# Fitting a nanobody to an acidic face of acyl carrier protein

How does a binder grip a surface where exposed hydrocarbon lies among carboxylates? Covering nonpolar side chains is favorable, but stripping water from the charges beside them is costly unless they find new partners. A mostly helical site on acyl carrier protein from Lactobacillales poses this problem for a nanobody (VHH). Every structure and binding effect described here is computed, not measured.

Target sequence: MLPTNTTVEIVSQLLVERFGVDENKVGNDLVFSRDLGADSLDIIEVVMQLEDKFEIRIADDDLENIQTMGDLVRIIDHEVASK

Starting nanobody: ELQLVESGGGLVQAGGSLTVSCAASGFTSFIYGMGWSRQAPGKERELVAAILRLRYTYYADTVKGRFTISRDNAKNTLYLQMNSLKPEDTAMYYCAAGLESYGRGRFTDIDYWGQGTQVTVSG

The two are predicted to dock like this:
Amino acid sequence: MLPTNTTVEIVSQLLVERFGVDENKVGNDLVFSRDLGADSLDIIEVVMQLEDKFEIRIADDDLENIQTMGDLVRIIDHEVASK
Amino acid sequence: ELQLVESGGGLVQAGGSLTVSCAASGFTSFIYGMGWSRQAPGKERELVAAILRLRYTYYADTVKGRFTISRDNAKNTLYLQMNSLKPEDTAMYYCAAGLESYGRGRFTDIDYWGQGTQVTVSG
């Protein structure tokens, strides 16, 4: 199956570039704090970059609930579908 | 050239309150975020609070619940309201600004600093 530029692929590439992690270790089960050492400022800045890339806005309440890459992908897919 | 000028520092008793201000001038339209860092003698500079894209606020754990950051965009002025001050809050407080950078999005890569305003908490 040929990959497309899905939300997962775009978020994965951003995390690899920003945190310098191995592509093979990035996926929906990735936990930002445990696996990347990311703090709340890191998560805010990742969200801001993704808002620009997808041309969406992520609500403050959703931001507080982001713990994994899968959480982030789900929120982005919801916002993209709604615009 | 972006310029940041802090003011409002001073001597205050433990448990007291103080507000410091930072006036920004010059190329302010591309400011990605603004914040306050502090440095006590012999210690590394610590990011205390930030406002990113006029929307997201960050506070260091050591100041949560006691400090409030705000920004008046019409005046290009950043404020830090400091309540319940402790001697450990004694430091030089520096205003910091990060500009929109293509693809970077990191406030920790701050390019612009003020000269600082001293806050001294006695008691």
């Amino acid at each position: 199956m040929l990959p497309t530029n899905t939300t997962v692929e775009i978020v994965s590439q951003l995390l690899v570039e920003r945190f310098g992690v191995d592509e093979n270790k990035v996926g929906n089960d990735l936990v930002f704090s445990r696996d990347l050492g990311a703090d709340s400022l890191d998560i805010i800045e990742v969200v801001m970059q993704l808002e620009d890339k997808f041309e969406i806005r992520i609500a403050d309440d959703d931001l507080e609930n982001i713990q994994t890459m899968g959480d982030l992908v789900r929120i982005i897919d919801h916002e993209v579908a709604s615009k | 050239e972006l310029q940041l000028v802090e003011s409002g520092g001073g001597l205050v008793q433990a448990g007291g309150s103080l507000t410091v201000s930072c006036a920004a001038s010059g190329f302010t339209s591309f400011i990605y975020g603004m914040g306050w860092s502090r440095q006590a003698p012999g210690k590394e500079r610590e990011l205390v609070a930030a406002i990113l894209r006029l929307r997201y606020t960050y506070y260091a754990d050591t100041v949560k619940g006691r400090f409030t950051i705000s920004r008046d965009n019409a005046k290009n002025t950043l404020y830090l309201q400091m309540n319940s001050l402790k001697p450990e809050d004694t430091a030089m407080y520096y205003c910091a600004a990060g500009l929109e950078s293509y693809g970077r999005g990191r406030f920790t890569d701050i390019d612009y600093w003020g000269q600082g305003t001293q806050v001294t908490v006695s008691g």

Each design is compared with the template, the best sequence up to that point. Substitutions are always in the binder, and numbering runs sequentially along each chain rather than following an antibody scheme.

## 1. What does Arg53→Trp do?

In the binder's CDR2 loop, Arg53 lies against target Met48 and forms a salt bridge with target Asp52. Tryptophan here is expected to reduce affinity. It cannot be placed reliably, so its contacts are unknown, but a neutral indole has no way to replace the charge pair.

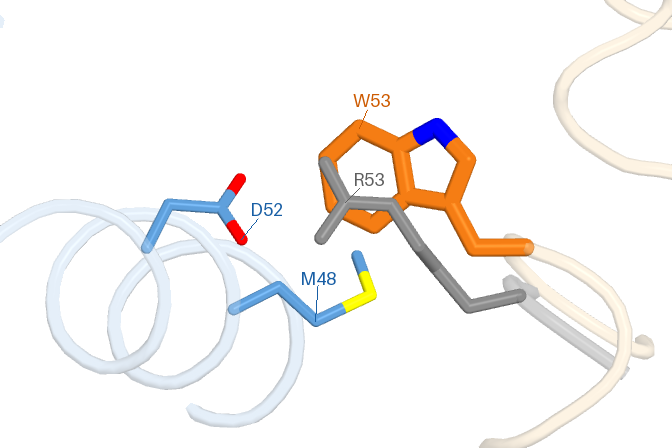
Arg53→Trp, with the old side chain in gray, the new one in orange and target Met48 and Asp52 in blue. Each close-up shows one of several predicted models, with close polar atoms joined by dashes; the text counts only contacts that most of the models share.

## 2. How does Arg53→Tyr compare?

This design trades the same arginine, with its contacts to target Met48 and Asp52, for a phenol. Predicted affinity decreases. The pose is again uncertain, though the missing positive charge is a plausible cause.

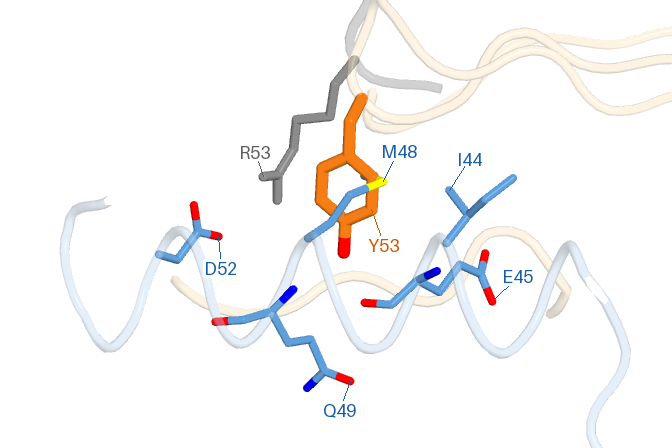
Arg53→Tyr, laid onto the earlier design's pose, with target Ile44, Glu45, Met48, Gln49 and Asp52.

## 3. What is the effect of Tyr58→Phe?

Binder Tyr58, also in CDR2, rests against target Leu41. Removing its hydroxyl leaves predicted affinity about the same, and the template keeps tyrosine. Phenylalanine touches the same leucine, suggesting that the ring is the useful part.

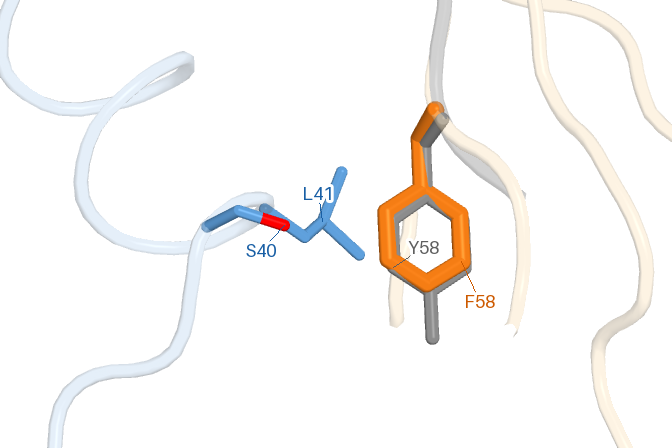
Tyr58→Phe beside target Ser40 and Leu41.

## 4. What happens with Gly105→Arg?

Gly105, in the binder's CDR3, makes a backbone hydrogen bond to target Arg18. With arginine, predicted affinity increases greatly, and this design becomes the template.

The backbone bond survives, and the new side chain lies against target Gln49. The added packing probably helps, as may a positive charge near such an acidic surface.

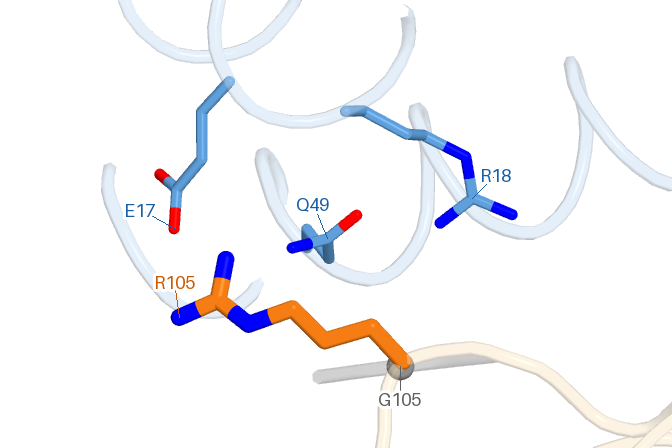
Gly105→Arg with target Glu17, Arg18 and Gln49.

## 5. How does Tyr56→Phe fare?

In CDR2, binder Tyr56 nestles among target Ile44, Met48, Glu51 and Leu63, hydrogen bonding to the target's Glu51 and Ile58 backbone. The substitution is expected to reduce affinity sharply.

Phenylalanine keeps the nonpolar neighbors but loses those hydrogen bonds, and binder Arg106 loses its bond to the backbone of target Arg18. The hydroxyl likely satisfies polar groups that a bare ring would only shield from water.

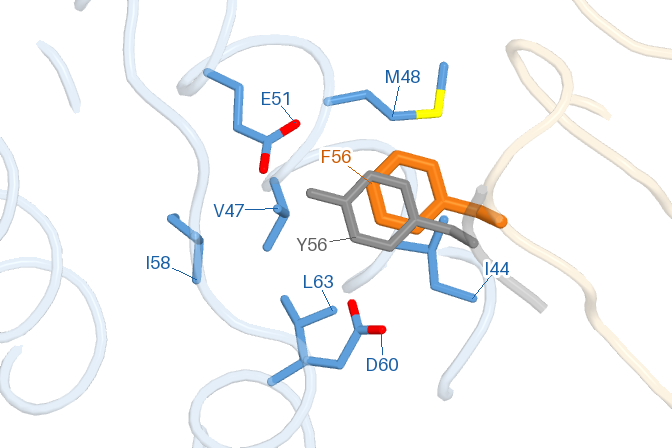
Tyr56→Phe among target Ile44, Met48, Glu51, Ile58 and Leu63.

## 6. What follows from Arg55→Ser?

Binder Arg55, in CDR2, forms a salt bridge with target Glu51, hydrogen bonds to the backbone of target Ile58 and leans on target Arg57 despite their like charges. Predicted affinity decreases steeply with serine. No dependable pose emerges, although such a short side chain probably cannot reach the same partners.

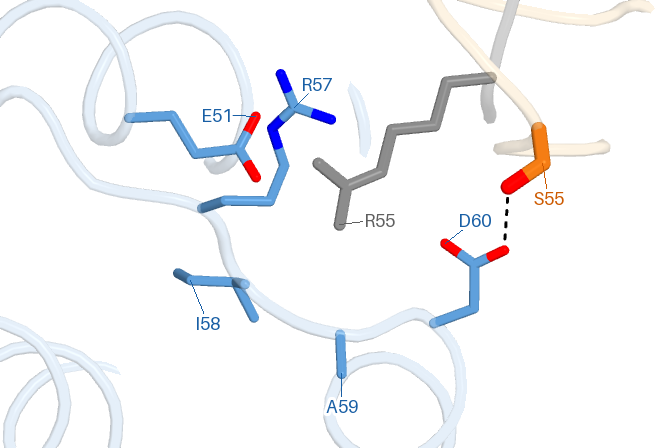
Arg55→Ser near target Glu51, Arg57, Ile58 and Asp60.

## 7. What does Leu54→Gly change?

Leu54 sits in the binder's CDR2 without any lasting target contact. Glycine is expected to enhance affinity, and it joins Arg105 in the template.

Glycine makes no steady contact either, but binder Tyr56 now reaches target Asp60. Because glycine permits backbone angles that other residues disfavor, it may let the loop settle more comfortably.

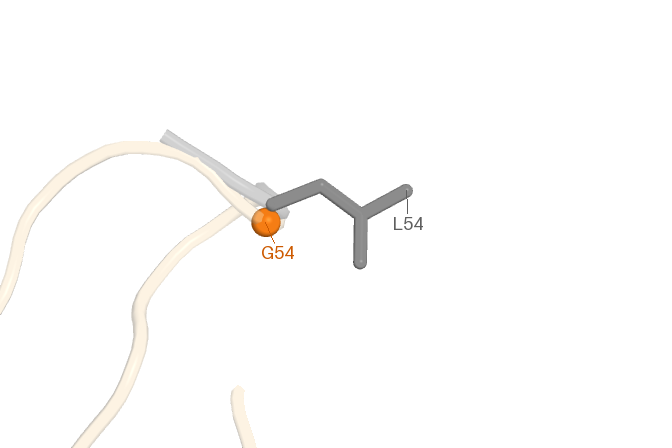
Leu54→Gly, with no target residue close enough to be drawn.

## 8. Where does Arg53→Ser lead?

Serine puts a small polar group where the arginine meets target Met48 and Asp52. The result is a decrease in predicted affinity.

Serine still touches the methionine, but the salt bridge is gone. So are binder Arg55's bond to the target Ile58 backbone and binder Tyr56's contact with target Asp60, suggesting that the disturbance spreads along the loop.

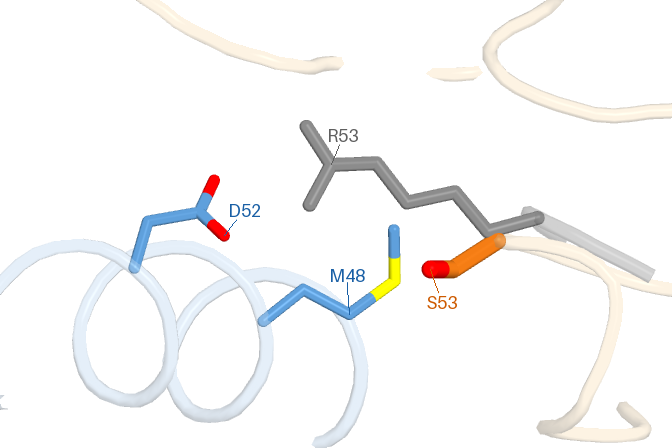
Arg53→Ser beside target Met48 and Asp52.

## 9. How does Arg105→Pro play out?

The template's Arg105 touches target Gln49 and bonds through its backbone to target Arg18. Proline is expected to reduce affinity.

It keeps both interactions and adds contact with target Met48, while binder Gly103 gains a backbone bond to target Gln49. Binder Tyr56, however, parts from target Asp60. These mixed changes do not clearly explain the result; lost charge or a stiffer backbone may contribute.

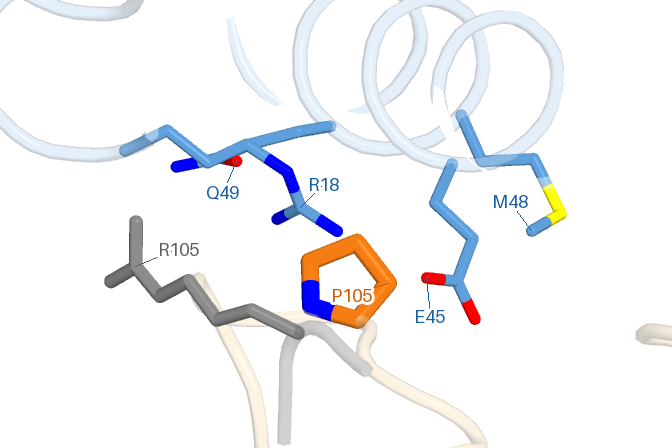
Arg105→Pro with target Arg18, Glu45, Met48 and Gln49.

## 10. What comes of Arg55→Glu?

This substitution reverses the charge of the residue that contacts target Glu51, Arg57 and Ile58. Predicted affinity decreases greatly.

Glutamate only grazes target Asp60, another acid. Binder Arg53 gains a salt bridge to target Glu51 while nearing the like charge of target Arg57, and binder Arg105 pairs with target Asp52. Apparently this reshuffling does not repay the lost contacts.

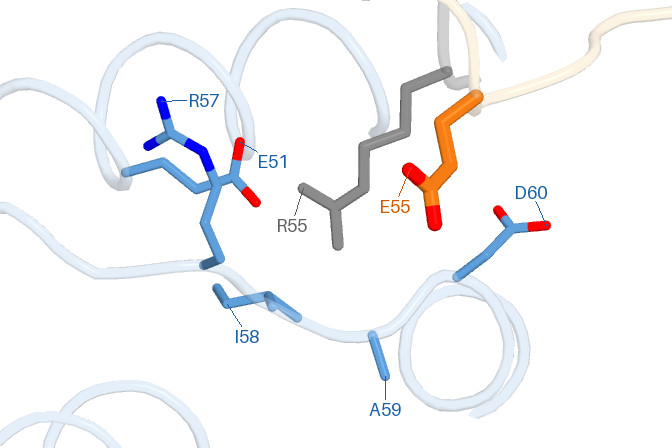
Arg55→Glu near target Glu51, Arg57, Ile58 and Asp60.

## 11. What does Arg53→Gly do?

Glycine removes the side chain that spans target Met48 and Asp52. A large decrease in predicted affinity follows. Only a glancing contact with the methionine remains, so the cost probably reflects losing both the salt bridge and most of the packing.

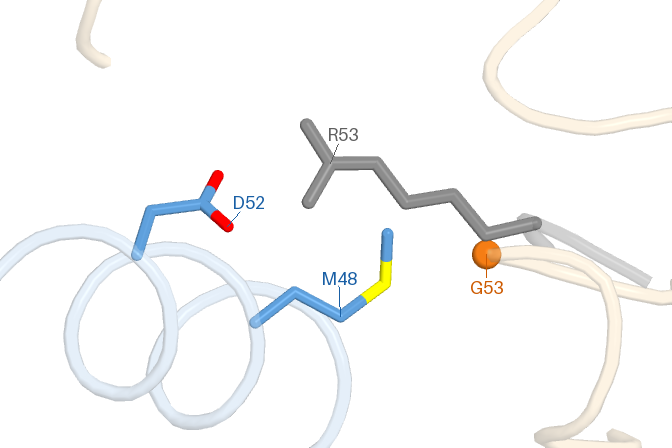
Arg53→Gly beside target Met48 and Asp52.

## 12. How does Leu52→Ile fare?

Binder Leu52, in CDR2, fits against target Ile44, Glu45 and Met48. Its isomer is expected to reduce affinity substantially. The new pose is too uncertain to interpret, but branching closer to the backbone may fit this helical surface poorly.

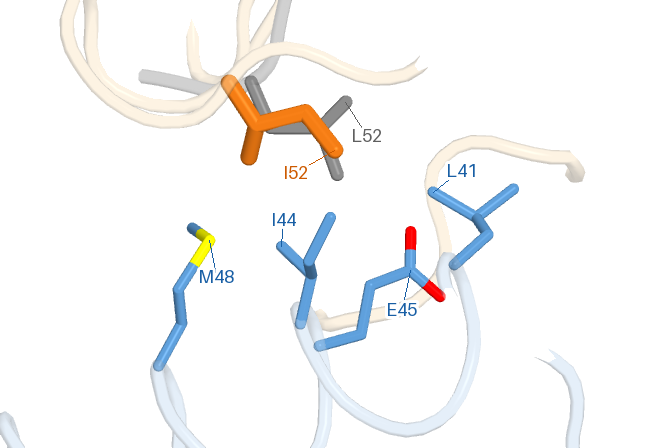
Leu52→Ile with target Leu41, Ile44, Glu45 and Met48.

## 13. What happens with Arg55→Asp?

A shorter acid now replaces the arginine that engages target Glu51, Arg57 and Ile58. Predicted affinity is essentially unchanged, and the template retains arginine.

Aspartate has no steady target contact, but its neighbors take hold of target Arg57: binder Gly54 through a backbone hydrogen bond, and binder Tyr56 through a hydrogen bond and packing. This compensation may be what separates it from glutamate, since charge alone cannot.

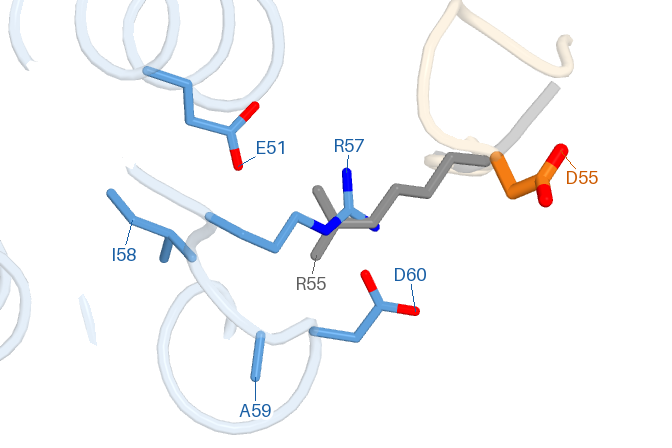
Arg55→Asp near target Glu51, Arg57, Ile58 and Asp60.

## 14. What is the effect of Phe30→Ser?

Phe30, in the binder's CDR1, has no persistent contact with the target. Serine increases predicted affinity and is carried forward with Gly54 and Arg105. It makes no steady contact either, so the interface offers no explanation for the gain.

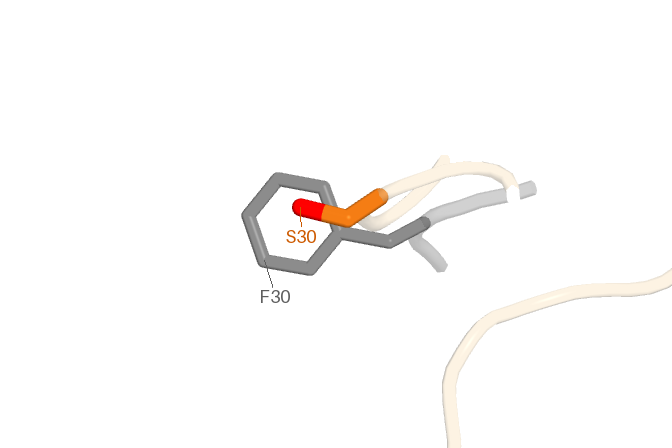
Phe30→Ser, with no target residue near enough to be drawn.

## 15. How does Tyr58→Trp compare?

In the current template, Tyr58 lies against target Ser40 and Leu41. The larger ring is expected to reduce affinity.

Tryptophan keeps those contacts, hydrogen bonds to target Ser40 and reaches target Ile44. Meanwhile, binder Leu52, Tyr56 and Arg105 lose touch with target Ile44, Asp60 and Gln49, respectively. The extra bulk seems to buy local contacts at the expense of the wider fit.

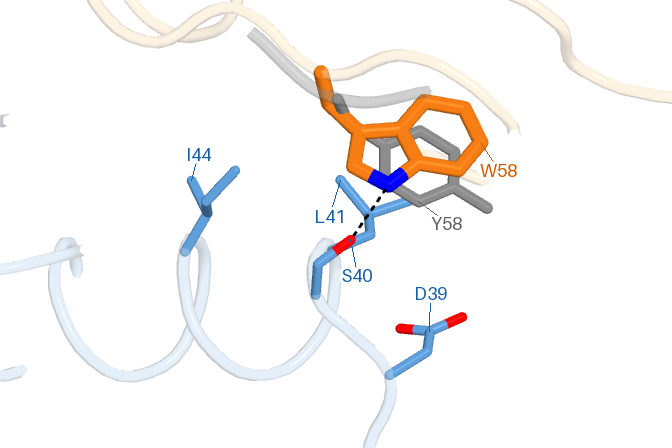
Tyr58→Trp with target Asp39, Ser40, Leu41 and Ile44.

## 16. What follows from Arg53→Asn?

A neutral amide replaces the arginine that touches target Met48 and pairs with target Asp52. Predicted affinity decreases sharply.

Asparagine keeps only the methionine contact, while binder Leu52 separates from target Ile44 and binder Tyr58 from target Ser40. This loosening may compound the loss of the salt bridge.

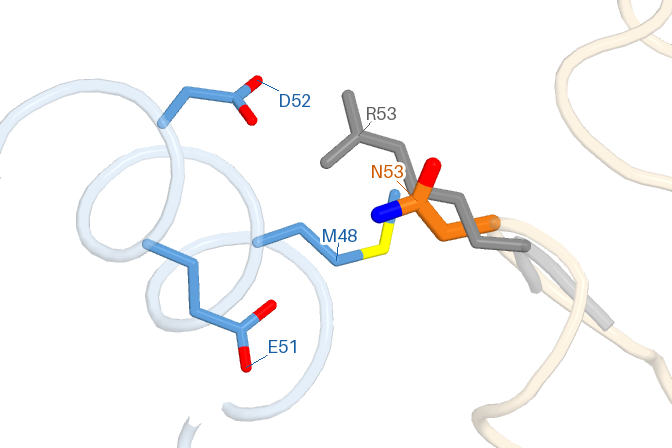
Arg53→Asn beside target Met48, Glu51 and Asp52.

## 17. Where does Tyr56→Asn lead?

The template's Tyr56 contacts target Ile44, Met48, Glu51, Asp60 and Leu63, with hydrogen bonds to the target's Glu51 and Ile58 backbone. Asparagine is expected to reduce affinity greatly.

It only touches target Ile44 and hydrogen bonds to target Asp60, and binder Leu52 loses its own contact with that isoleucine. Together with the phenylalanine design, this suggests that the position needs both ring and hydroxyl.

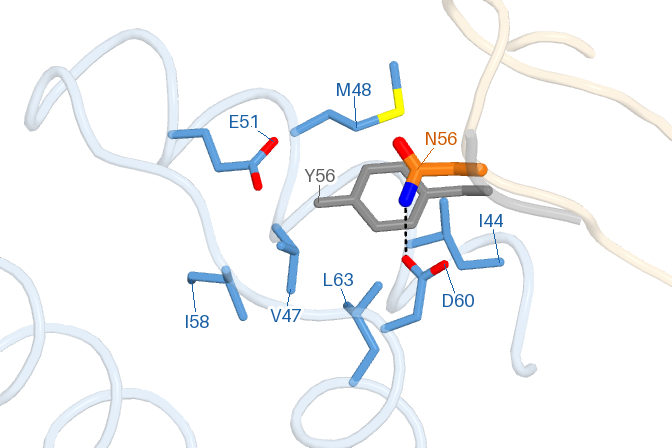
Tyr56→Asn among target Ile44, Met48, Glu51, Ile58, Asp60 and Leu63.

## 18. What does Leu52→Ile do in the template containing Ser30?

Binder Leu52 still rests on target Ile44, Glu45 and Met48. In this background too, predicted affinity decreases steeply.

Isoleucine touches target Leu41 and Met48 instead. Binder Tyr56 loses packing against target Glu51 and Asp60, and binder Tyr58 against target Ser40. Leucine's shape, beyond its hydrophobicity, appears to help seat the loop.

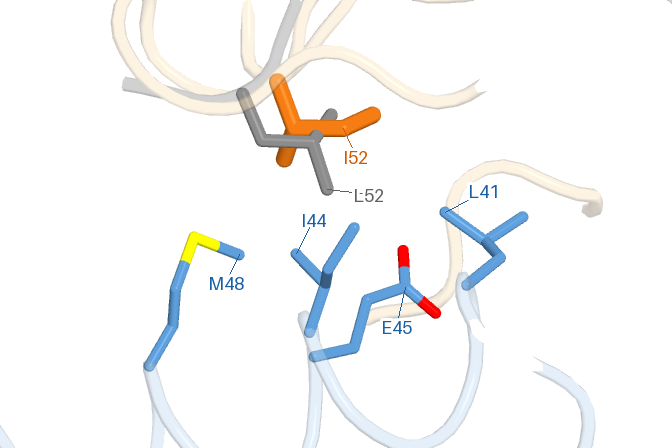
Leu52→Ile beside target Leu41, Ile44, Glu45 and Met48.

## What does this target want from a binder?

The best design of the series is Phe30→Ser/Leu54→Gly/Gly105→Arg. Its predicted affinity is far higher than the starting nanobody's, and its interface is modelled with confidence.

Its sequence: ELQLVESGGGLVQAGGSLTVSCAASGFTSSIYGMGWSRQAPGKERELVAAILRGRYTYYADTVKGRFTISRDNAKNTLYLQMNSLKPEDTAMYYCAAGLESYGRRRFTDIDYWGQGTQVTVSG

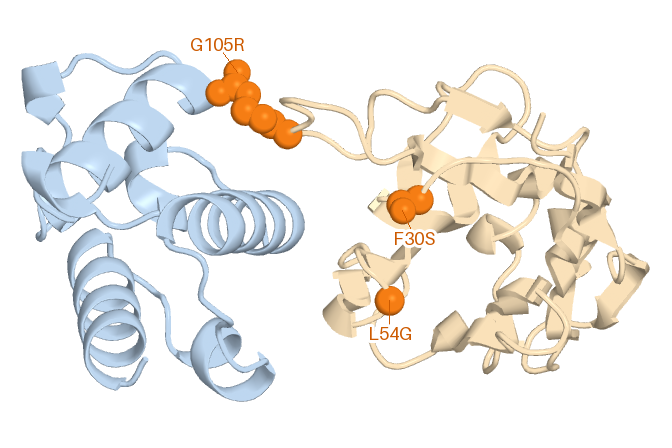
The whole final complex, with the target in pale blue, the binder in pale orange and side chains that differ from the start as orange spheres.

The predictions favor a CDR2 that covers the nonpolar patch around target Ile44 and Met48 while giving partners to the nearby acids. In the binder, that means leucine at 52 for shape, arginine at 53 to pair with target Asp52, and tyrosine at 56 for both packing and hydrogen bonds. Arginine suits position 55, although aspartate does about as well with different neighboring contacts. Either tyrosine or phenylalanine serves at 58.

In CDR3, they favor arginine at 105, which in the final model also forms a salt bridge with target Glu17. Binder Tyr32 and the backbone of binder Phe107 hydrogen bond to target Glu45, and binder Arg106 engages target Arg18, but no design tests their importance. Away from direct contact, glycine at 54 and serine at 30 are preferred.

The predictions argue against isoleucine at binder position 52, neutral replacements at 53, serine or glutamate at 55, losing the ring or hydroxyl at 56, tryptophan at 58 and proline in place of Arg105. More contacts at a single position are not enough: the favored side chains are those that also appear to keep their neighbors well seated.